The target is an ABM domain-containing protein from Alphaproteobacteria.

Target sequence: MSWKPVVRMAELEIDPGAIETYRALLAEEIEASVALEDGVLSLNAVSIRDNPNKIRILEVYANREAYEAHLQTPHFLKYKTETSGMVTALTLIDVDPIAMRSKP

Starting minibinder sequence: MTIEELRELVVKYAKLAIENPDKALEKSTELNYMLDKAEESPSKEVRAEANFLSGIVARMILKLRKRREEVEKAINQ

Backbone model:
Amino acid sequence: MSWKPVVRMAELEIDPGAIETYRALLAEEIEASVALEDGVLSLNAVSIRDNPNKIRILEVYANREAYEAHLQTPHFLKYKTETSGMVTALTLIDVDPIAMRSKP
Amino acid sequence: MTIEELRELVVKYAKLAIENPDKALEKSTELNYMLDKAEESPSKEVRAEANFLSGIVARMILKLRKRREEVEKAINQ
């Protein structure tokens, strides 16, 4: 039994002046991560409808090794480099899944 | 980790990146992991500083990787 996914919830607040740029960079990073990394099982990002500068991301990695590899990818590093000045608040929370389902 | 400790790690890494770029790349995984864990700190101030520093470190890592690729191309020509 080596299936031990790493599941994280990210809660971000983004500078209102940078939100459109941030959303584009986040979408690019997510698409690259899921497409290029077999160990990135799911990345789903949403904004709060009544406060679009508040972002929530549910991150699912196959295991700790996959998570650590993700941090070293060019697309993640580009995202970090270009967005770090846009983030006004960040909380990263390790979570335990209750149920995680998606259709093909 | 405290804000001061995080800043000291990044400064130490920046010096290593100048003195021994290949060793800096080898150690980049540990540094990224430490900064990512600091972004989980219960302290809002530590989280914000870790996030800011992570962008700086990401830029350094990308520059180190580009330099290594350019050197490898020059040697292999």
């Amino acid at each position: 039994m080596s299936w031990k996914p790493v599941v994280r919830m990210a809660e971000l607040e983004i500078d209102p002046g940078a939100i459109e740029t941030y959303r584009a960079l986040l979408a690019e990073e997510i698409e690259a991560s899921v497409a290029l990394e077999d160990g990135v099982l799911s990345l789903n990002a949403v904004s709060i409808r009544d406060n679009p500068n508040k972002i929530r991301i549910l991150e699912v990695y196959a295991n700790r090794e996959a998570y650590e590899a993700h941090l070293q990818t060019p697309h993640f590093l580009k995202y970090k480099t270009e967005t770090s000045g846009m983030v006004t608040a960040l909380t990263l929370i390790d979570v335990d899944p209750i149920a995680m389902r998606s259709k093909p | 980790m405290t804000i001061e400790e995080l800043r000291e790690l990044v400064v130490k890494y920046a010096k290593l990146a100048i003195e021994n770029p290949d060793k800096a790349l080898e150690k980049s995984t540990e540094l990224n992991y430490m900064l990512d864990k600091a972004e989980e700190s219960p302290s809002k101030e530590v989280r914000a500083e870790a996030n800011f520093l992570s962008g700086i470190v990401a830029r350094m890592i990308l520059k180190l990787r580009k330099r290594r690729e350019e050197v490898e191309k020059a040697i292999n020509q």

All structures and binding outcomes here are predicted, not measured.

Q: In the starting binder, D36 forms a salt bridge with target R8, hydrogen-bonds to Y67 and touches L71. Binder E39 pairs with target K80 and rests against L90. What is the net effect of D36Y with E39W?

A: No net effect on binding is predicted, so the start remains the running best. The variant cannot be placed reliably on the target, which leaves the roles of the two aromatic rings unknown.

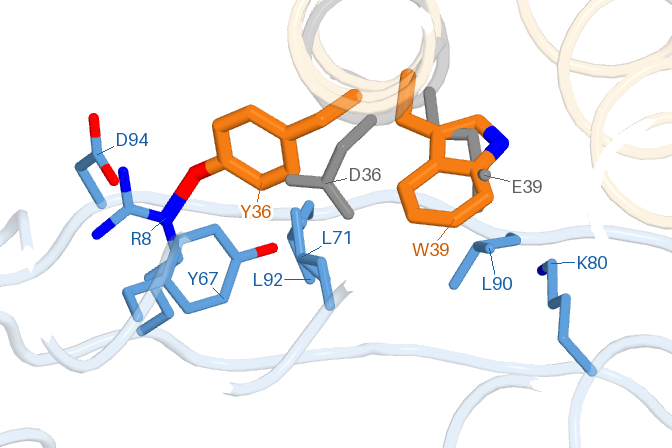
D36Y and E39W near target R8, Y67, L71, K80 and L90, with old side chains in gray, new ones in orange and target residues in blue. Here and below, any dashes link polar atoms that lie close in one sampled model; the description keeps to bonds found in a majority of the models.

Q: R59, on binder helix 3, touches target T81 and hydrogen-bonds to it through its own backbone. How does R59K affect the bound state?

A: The modelled bound state is stabilised, and R59K is carried forward. Lysine makes the same contacts, while binder N32 loses its hydrogen bond to target L71 and binder E40 parts from target L92. These changes do not explain the gain.

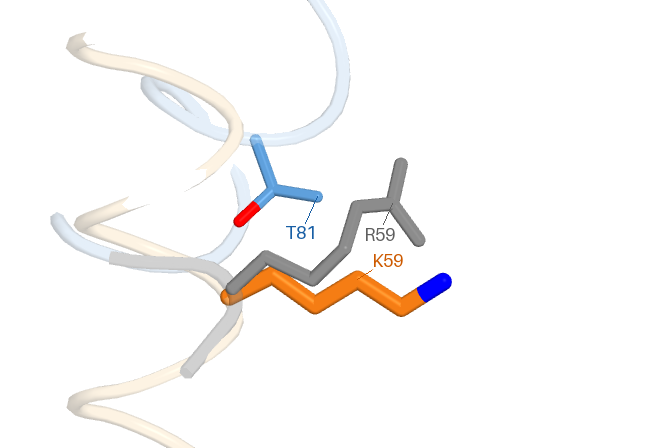
R59K beside target T81.

Q: Binder S28, on helix 2, and R65, on helix 3, both hydrogen-bond to target Q72. In what direction, if any, do S28T and R65Y move binding?

A: Predicted binding stays put, and neither mutation is kept. T28 only grazes Q72, and Y65 lies against target L77. Binder E39 and E40 reach target L92, and binder N51 bonds to the backbone of target S84. These additions may offset the lost bonds to Q72.

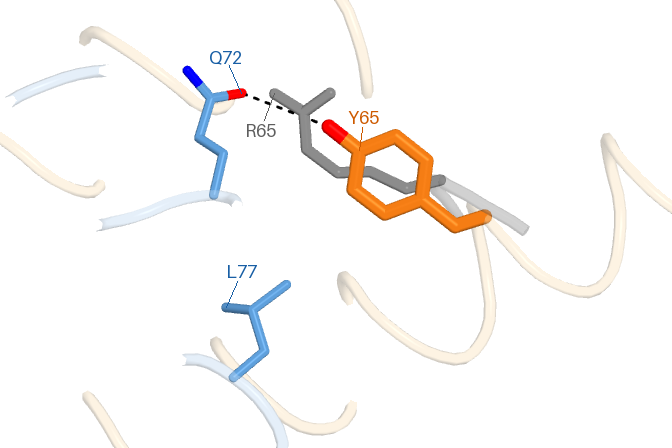
R65Y with target Q72 and L77.

Q: R47, on binder helix 3, hydrogen-bonds to the backbone of target T88 and touches A89, both in a strand. What is the net effect of R47K?

A: A large net loss in binding is predicted, so arginine stays. No dependable bound arrangement emerges for the variant. Since both residues are positive, charge alone seems insufficient: arginine's longer reach and flat array of hydrogen-bond donors may suit the strand's backbone better.

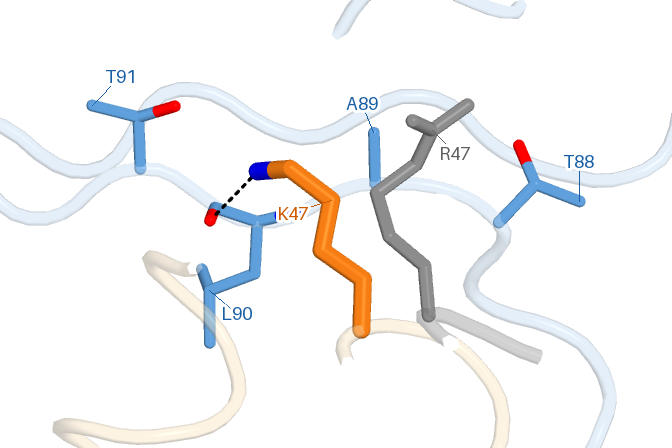
R47K beside target T88, A89, L90 and T91.

Q: In the running best, D36 on helix 2 now lies against target L92, without its initial salt bridge. What does D36I do to the bound state?

A: It greatly stabilises the predicted bound state and joins the running best. I36 nestles against target L71 and F76. Binder T29 gains contact with target Q72 and binder Y33 with target L71, while binder N32 recovers its bond to the L71 backbone. Removing a negative charge near this nonpolar patch probably lets helix 2 settle onto it.

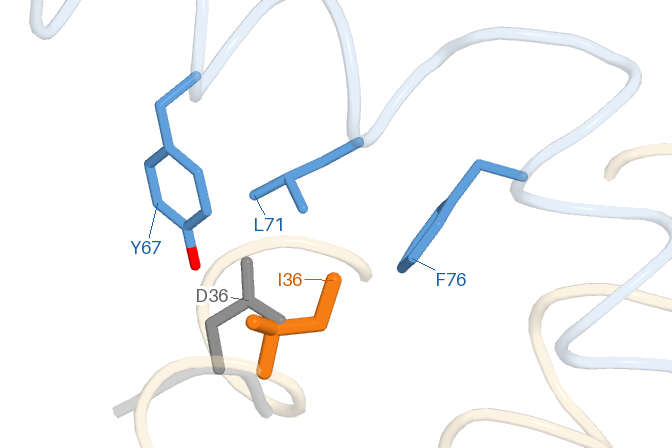
D36I near target Y67, L71 and F76, with the old binder laid onto the new pose.

Q: On binder helix 3, I56 brushes target S84 and L62 sits against target L77. Which way, if at all, does binding move with I56Y and L62V?

A: Sharply downward in the prediction, and both are dropped. Y56 finds no lasting partner, and V62 scarcely reaches target L77 and T81. Binder R47 loses its packing against target L90 and binder F52 its bond to target S84, although binder E40 shifts from target D94 towards R8. The shorter valine may leave L77 poorly covered, but this trial cannot separate the two mutations.

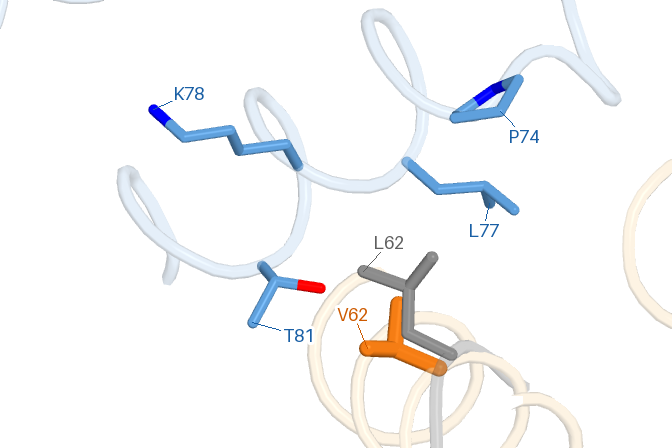
L62V with target P74, L77, K78 and T81.

Q: Y33, on binder helix 2, leans on target E68 and L71. What is the net effect of Y33G?

A: No net change in binding is computed, and tyrosine is retained. Glycine makes no consistent target contact, while binder F52 picks up target G85. The tyrosine ring apparently contributes little, a reminder that a residue can touch the target without being needed.

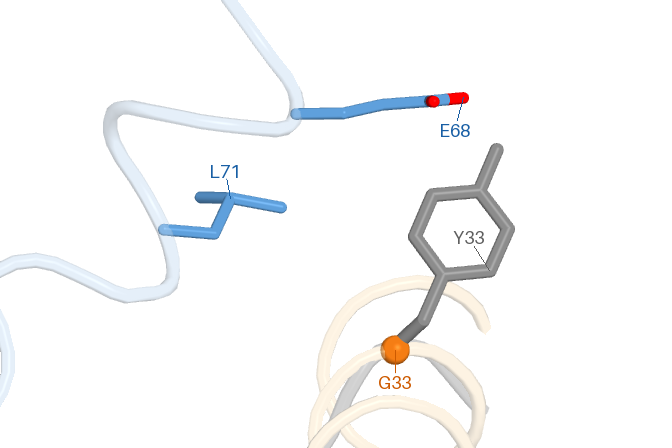
Y33G beside target E68 and L71.

Q: T29, also on binder helix 2, rests against target Q72. How would you characterise the impact of T29I on the bound state?

A: The modelled bound state is destabilised, so threonine stays. I29 hardly meets Q72, and two hydrogen bonds disappear, from binder N32 to target L71 and from binder F52 to target S84. A larger, wholly nonpolar side chain may fit poorly beside the glutamine and nudge the binder out of position.

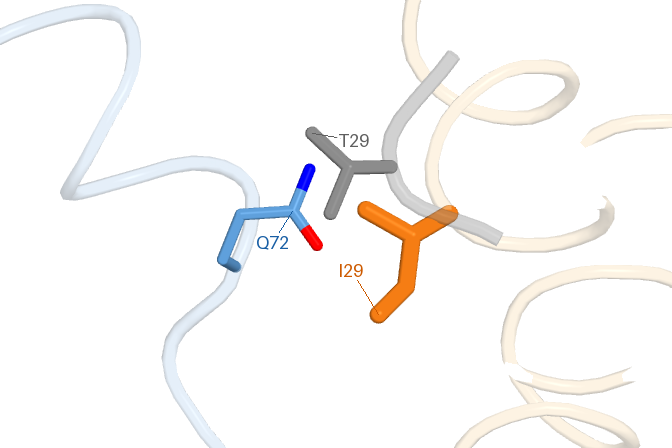
T29I beside target Q72.

Q: E39, on binder helix 2, forms a salt bridge with target K80 and touches L90. In what direction, if any, does E39H move binding?

A: Predicted binding falls steeply, and glutamate is kept. H39 contacts target L90 and L92 and makes a backbone-to-backbone hydrogen bond with L92, but the salt bridge is gone. Contacts shift along the helix, with binder S28 reaching target Q72 and binder Y33 leaving target E68 and L71. The lost charge pair and this rearrangement may share the blame. Glutamate is not shown to be indispensable, since E39W with D36Y ranks level with the start.

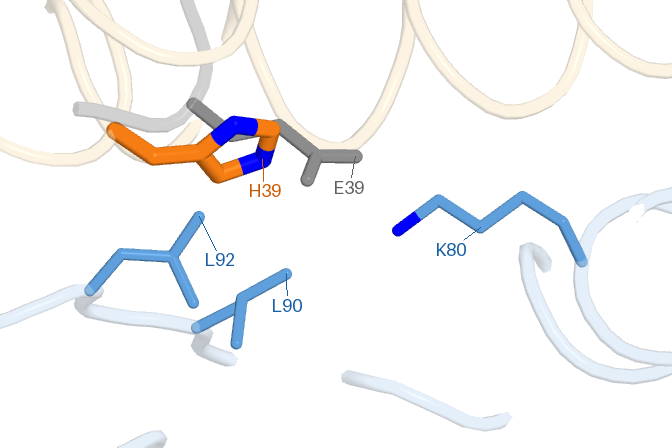
E39H with target K80, L90 and L92.

Q: Binder N32, on helix 2, hydrogen-bonds to the backbone of target L71. Binder A48, on helix 3, skims target T88 and L90. What is the net effect of N32F with A48V?

A: A net gain in binding is predicted, and both mutations enter the running best. F32 lies among target L71, F76, L77 and K80, whereas V48 makes only glancing contact with target V87 through L90. Burying a ring in that largely nonpolar patch plausibly outweighs the lost hydrogen bond and a few neighbouring contacts, though this trial alone cannot divide the credit.

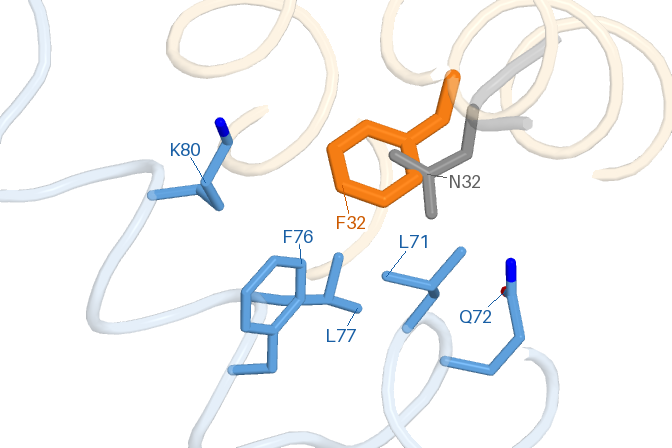
N32F among target L71, Q72, F76, L77 and K80.

Q: Binder F32 now contacts target L71, F76, L77 and K80. How does F32D affect the bound state?

A: The predicted bound state is destabilised, so phenylalanine remains. D32 hydrogen-bonds to target Q72 but gives up the ring's packing. As only position 32 changes, this supports the inference that a large nonpolar side chain suits the patch better than a small charged one.

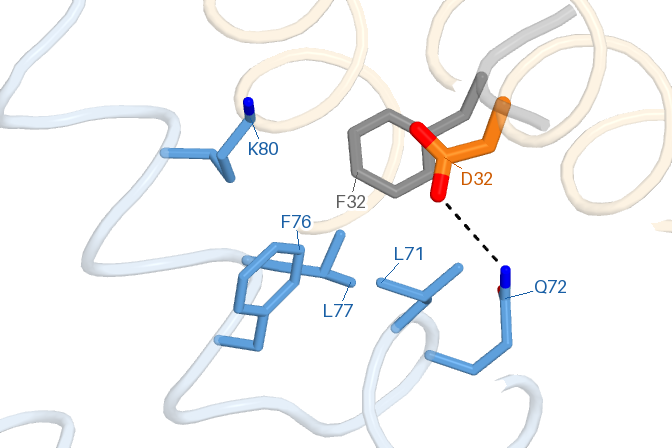
F32D among target L71, Q72, F76, L77 and K80.

Q: Binder E4, on helix 1, has no regular contact with the target, while binder K59 touches target T81 and bonds to it through the backbone. Which way, if at all, do E4K and K59R move binding?

A: Neither way in the prediction, and the running best stands. K4 stays clear of the interface, and R59 repeats lysine's contacts. Restoring arginine carries no evident cost here, so lysine's earlier advantage may depend on the surrounding design, unless E4K masks a loss.

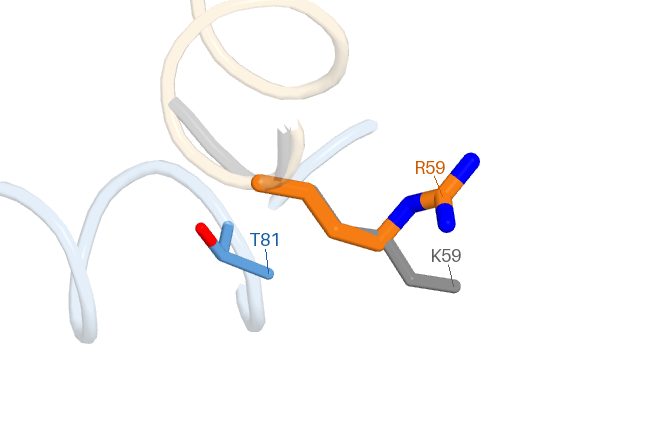
K59R beside target T81.

Q: Binder I36 now rests against target L71 alone. What is the net effect of I36M?

A: No net effect on binding is expected, and isoleucine stays. Methionine touches L71 and also reaches target F76. The site seems to accept a flexible nonpolar chain as readily as a branched one, perhaps gaining little from F76 because binder F32 already covers it.

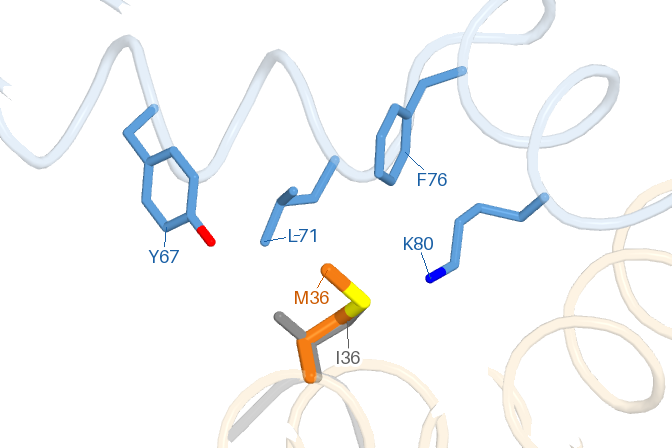
I36M with target Y67, L71, F76 and K80.

Q: Starting again from binder I36 against target L71, what does I36Q do to the bound state?

A: Its computed stability is essentially unaltered, and the mutation is not kept. Glutamine maintains the L71 contact, and binder Y33 gains packing against target E68. Since polar glutamine does about as well as isoleucine and methionine, the benefit of D36I probably owes more to replacing aspartate with an uncharged chain that meets L71 than to hydrophobicity itself.

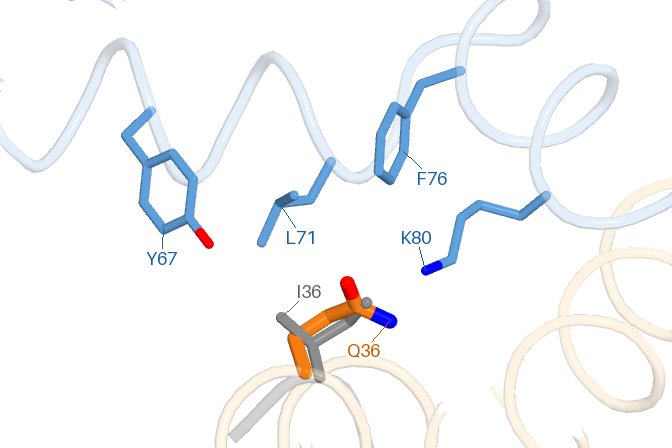
I36Q with target Y67, L71, F76 and K80.

Q: Binder K59 lies against target T81, with a hydrogen bond from its backbone. In what direction, if any, does K59E move binding?

A: Modelled binding holds steady, and lysine is retained. Glutamate preserves both interactions despite its opposite charge. The likely reason is that a backbone hydrogen bond and packing by the side chain's stem depend little on the group at its tip.

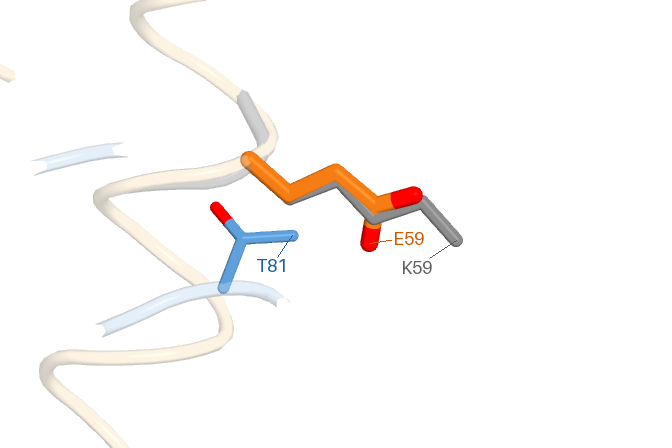
K59E beside target T81.

Q: On binder helix 2, Y33 hydrogen-bonds to target E68 and touches L71. Binder E40 pairs with target R8 and touches L92, but sits near the target's similarly charged D94. What is the net effect of Y33L with E40Y?

A: The prediction shows no net effect, so neither is carried forward. L33 keeps only the L71 contact. Y40 hydrogen-bonds to R8 and D94 and lies against L92 and D94. Relief from charge repulsion and the new bonds may balance the lost salt bridge, though the two mutations could also offset each other.

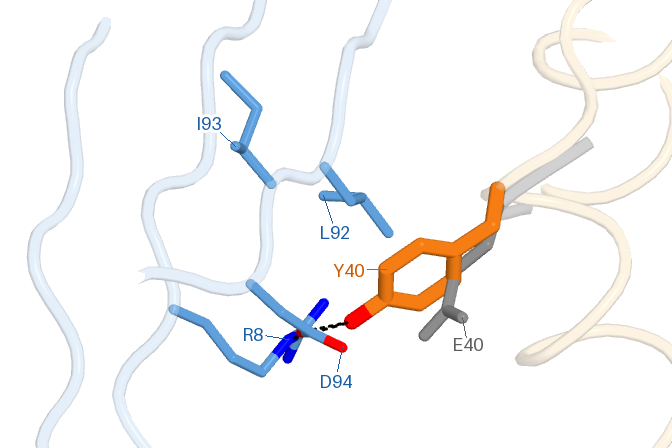
E40Y with target R8, L92, I93 and D94.

Q: F52, on binder helix 3, touches target G85 and bonds through its backbone to S84 in the same target loop. How does F52N affect the bound state?

A: The modelled complex is about as stable as before, and phenylalanine stays. N52 keeps the S84 bond and trades the ring's packing for a hydrogen bond to the G85 backbone. This loop appears to accept either kind of contact.

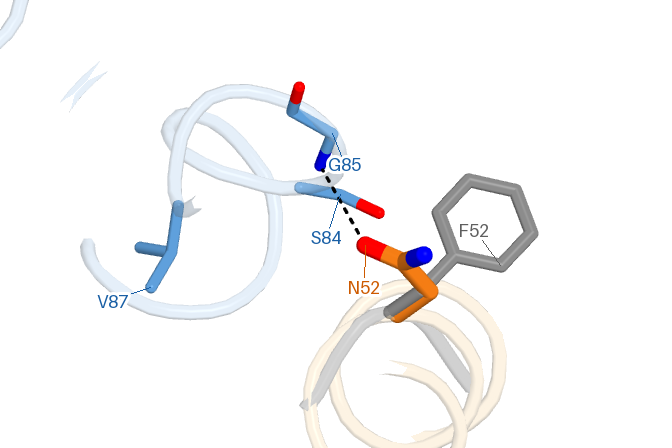
F52N beside target S84, G85 and V87.

The best design in the series carries N32F, D36I, A48V and R59K. It ranks far above the start in predicted binding, and its interface is modelled with confidence.

Final sequence: MTIEELRELVVKYAKLAIENPDKALEKSTELFYMLIKAEESPSKEVRVEANFLSGIVAKMILKLRKRREEVEKAINQ

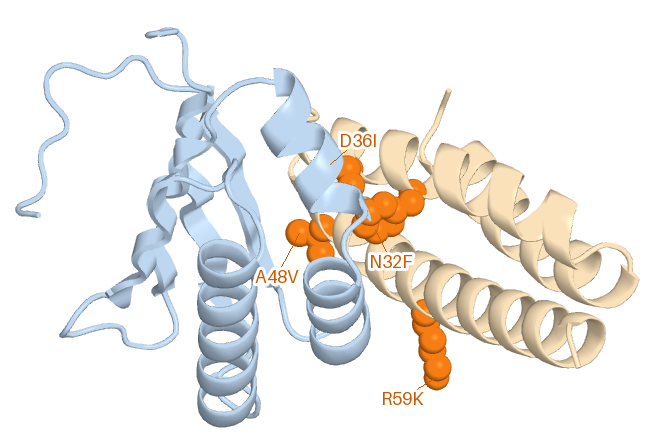
The final complex, with the target in pale blue, the binder in pale orange and side chains that differ from the start as orange spheres.

The predictions favor a binder that covers the target's helical patch of L71, F76 and L77. On binder helix 2, that means a large nonpolar residue such as phenylalanine at 32 and an uncharged one at 36, where isoleucine, methionine and glutamine serve alike. Aspartate is best avoided at both. Around this core, the predictions prefer binder T29 to isoleucine beside target Q72, binder E39 to histidine opposite target K80, and binder R47 to lysine along the target's T88 to L90 strand. Keeping binder L62 against target L77 and avoiding tyrosine at binder position 56 also looks prudent, although those positions are tested only together.

Binder positions 33, 52 and 59 appear more forgiving, the last two probably because their backbones supply hydrogen bonds. Paired mutations suggest some freedom at binder positions 28, 40 and 65 as well. Overall, the predictions favor preserving the nonpolar core and the polar contacts of binder E39 and R47 over adding contacts at these tolerant sites.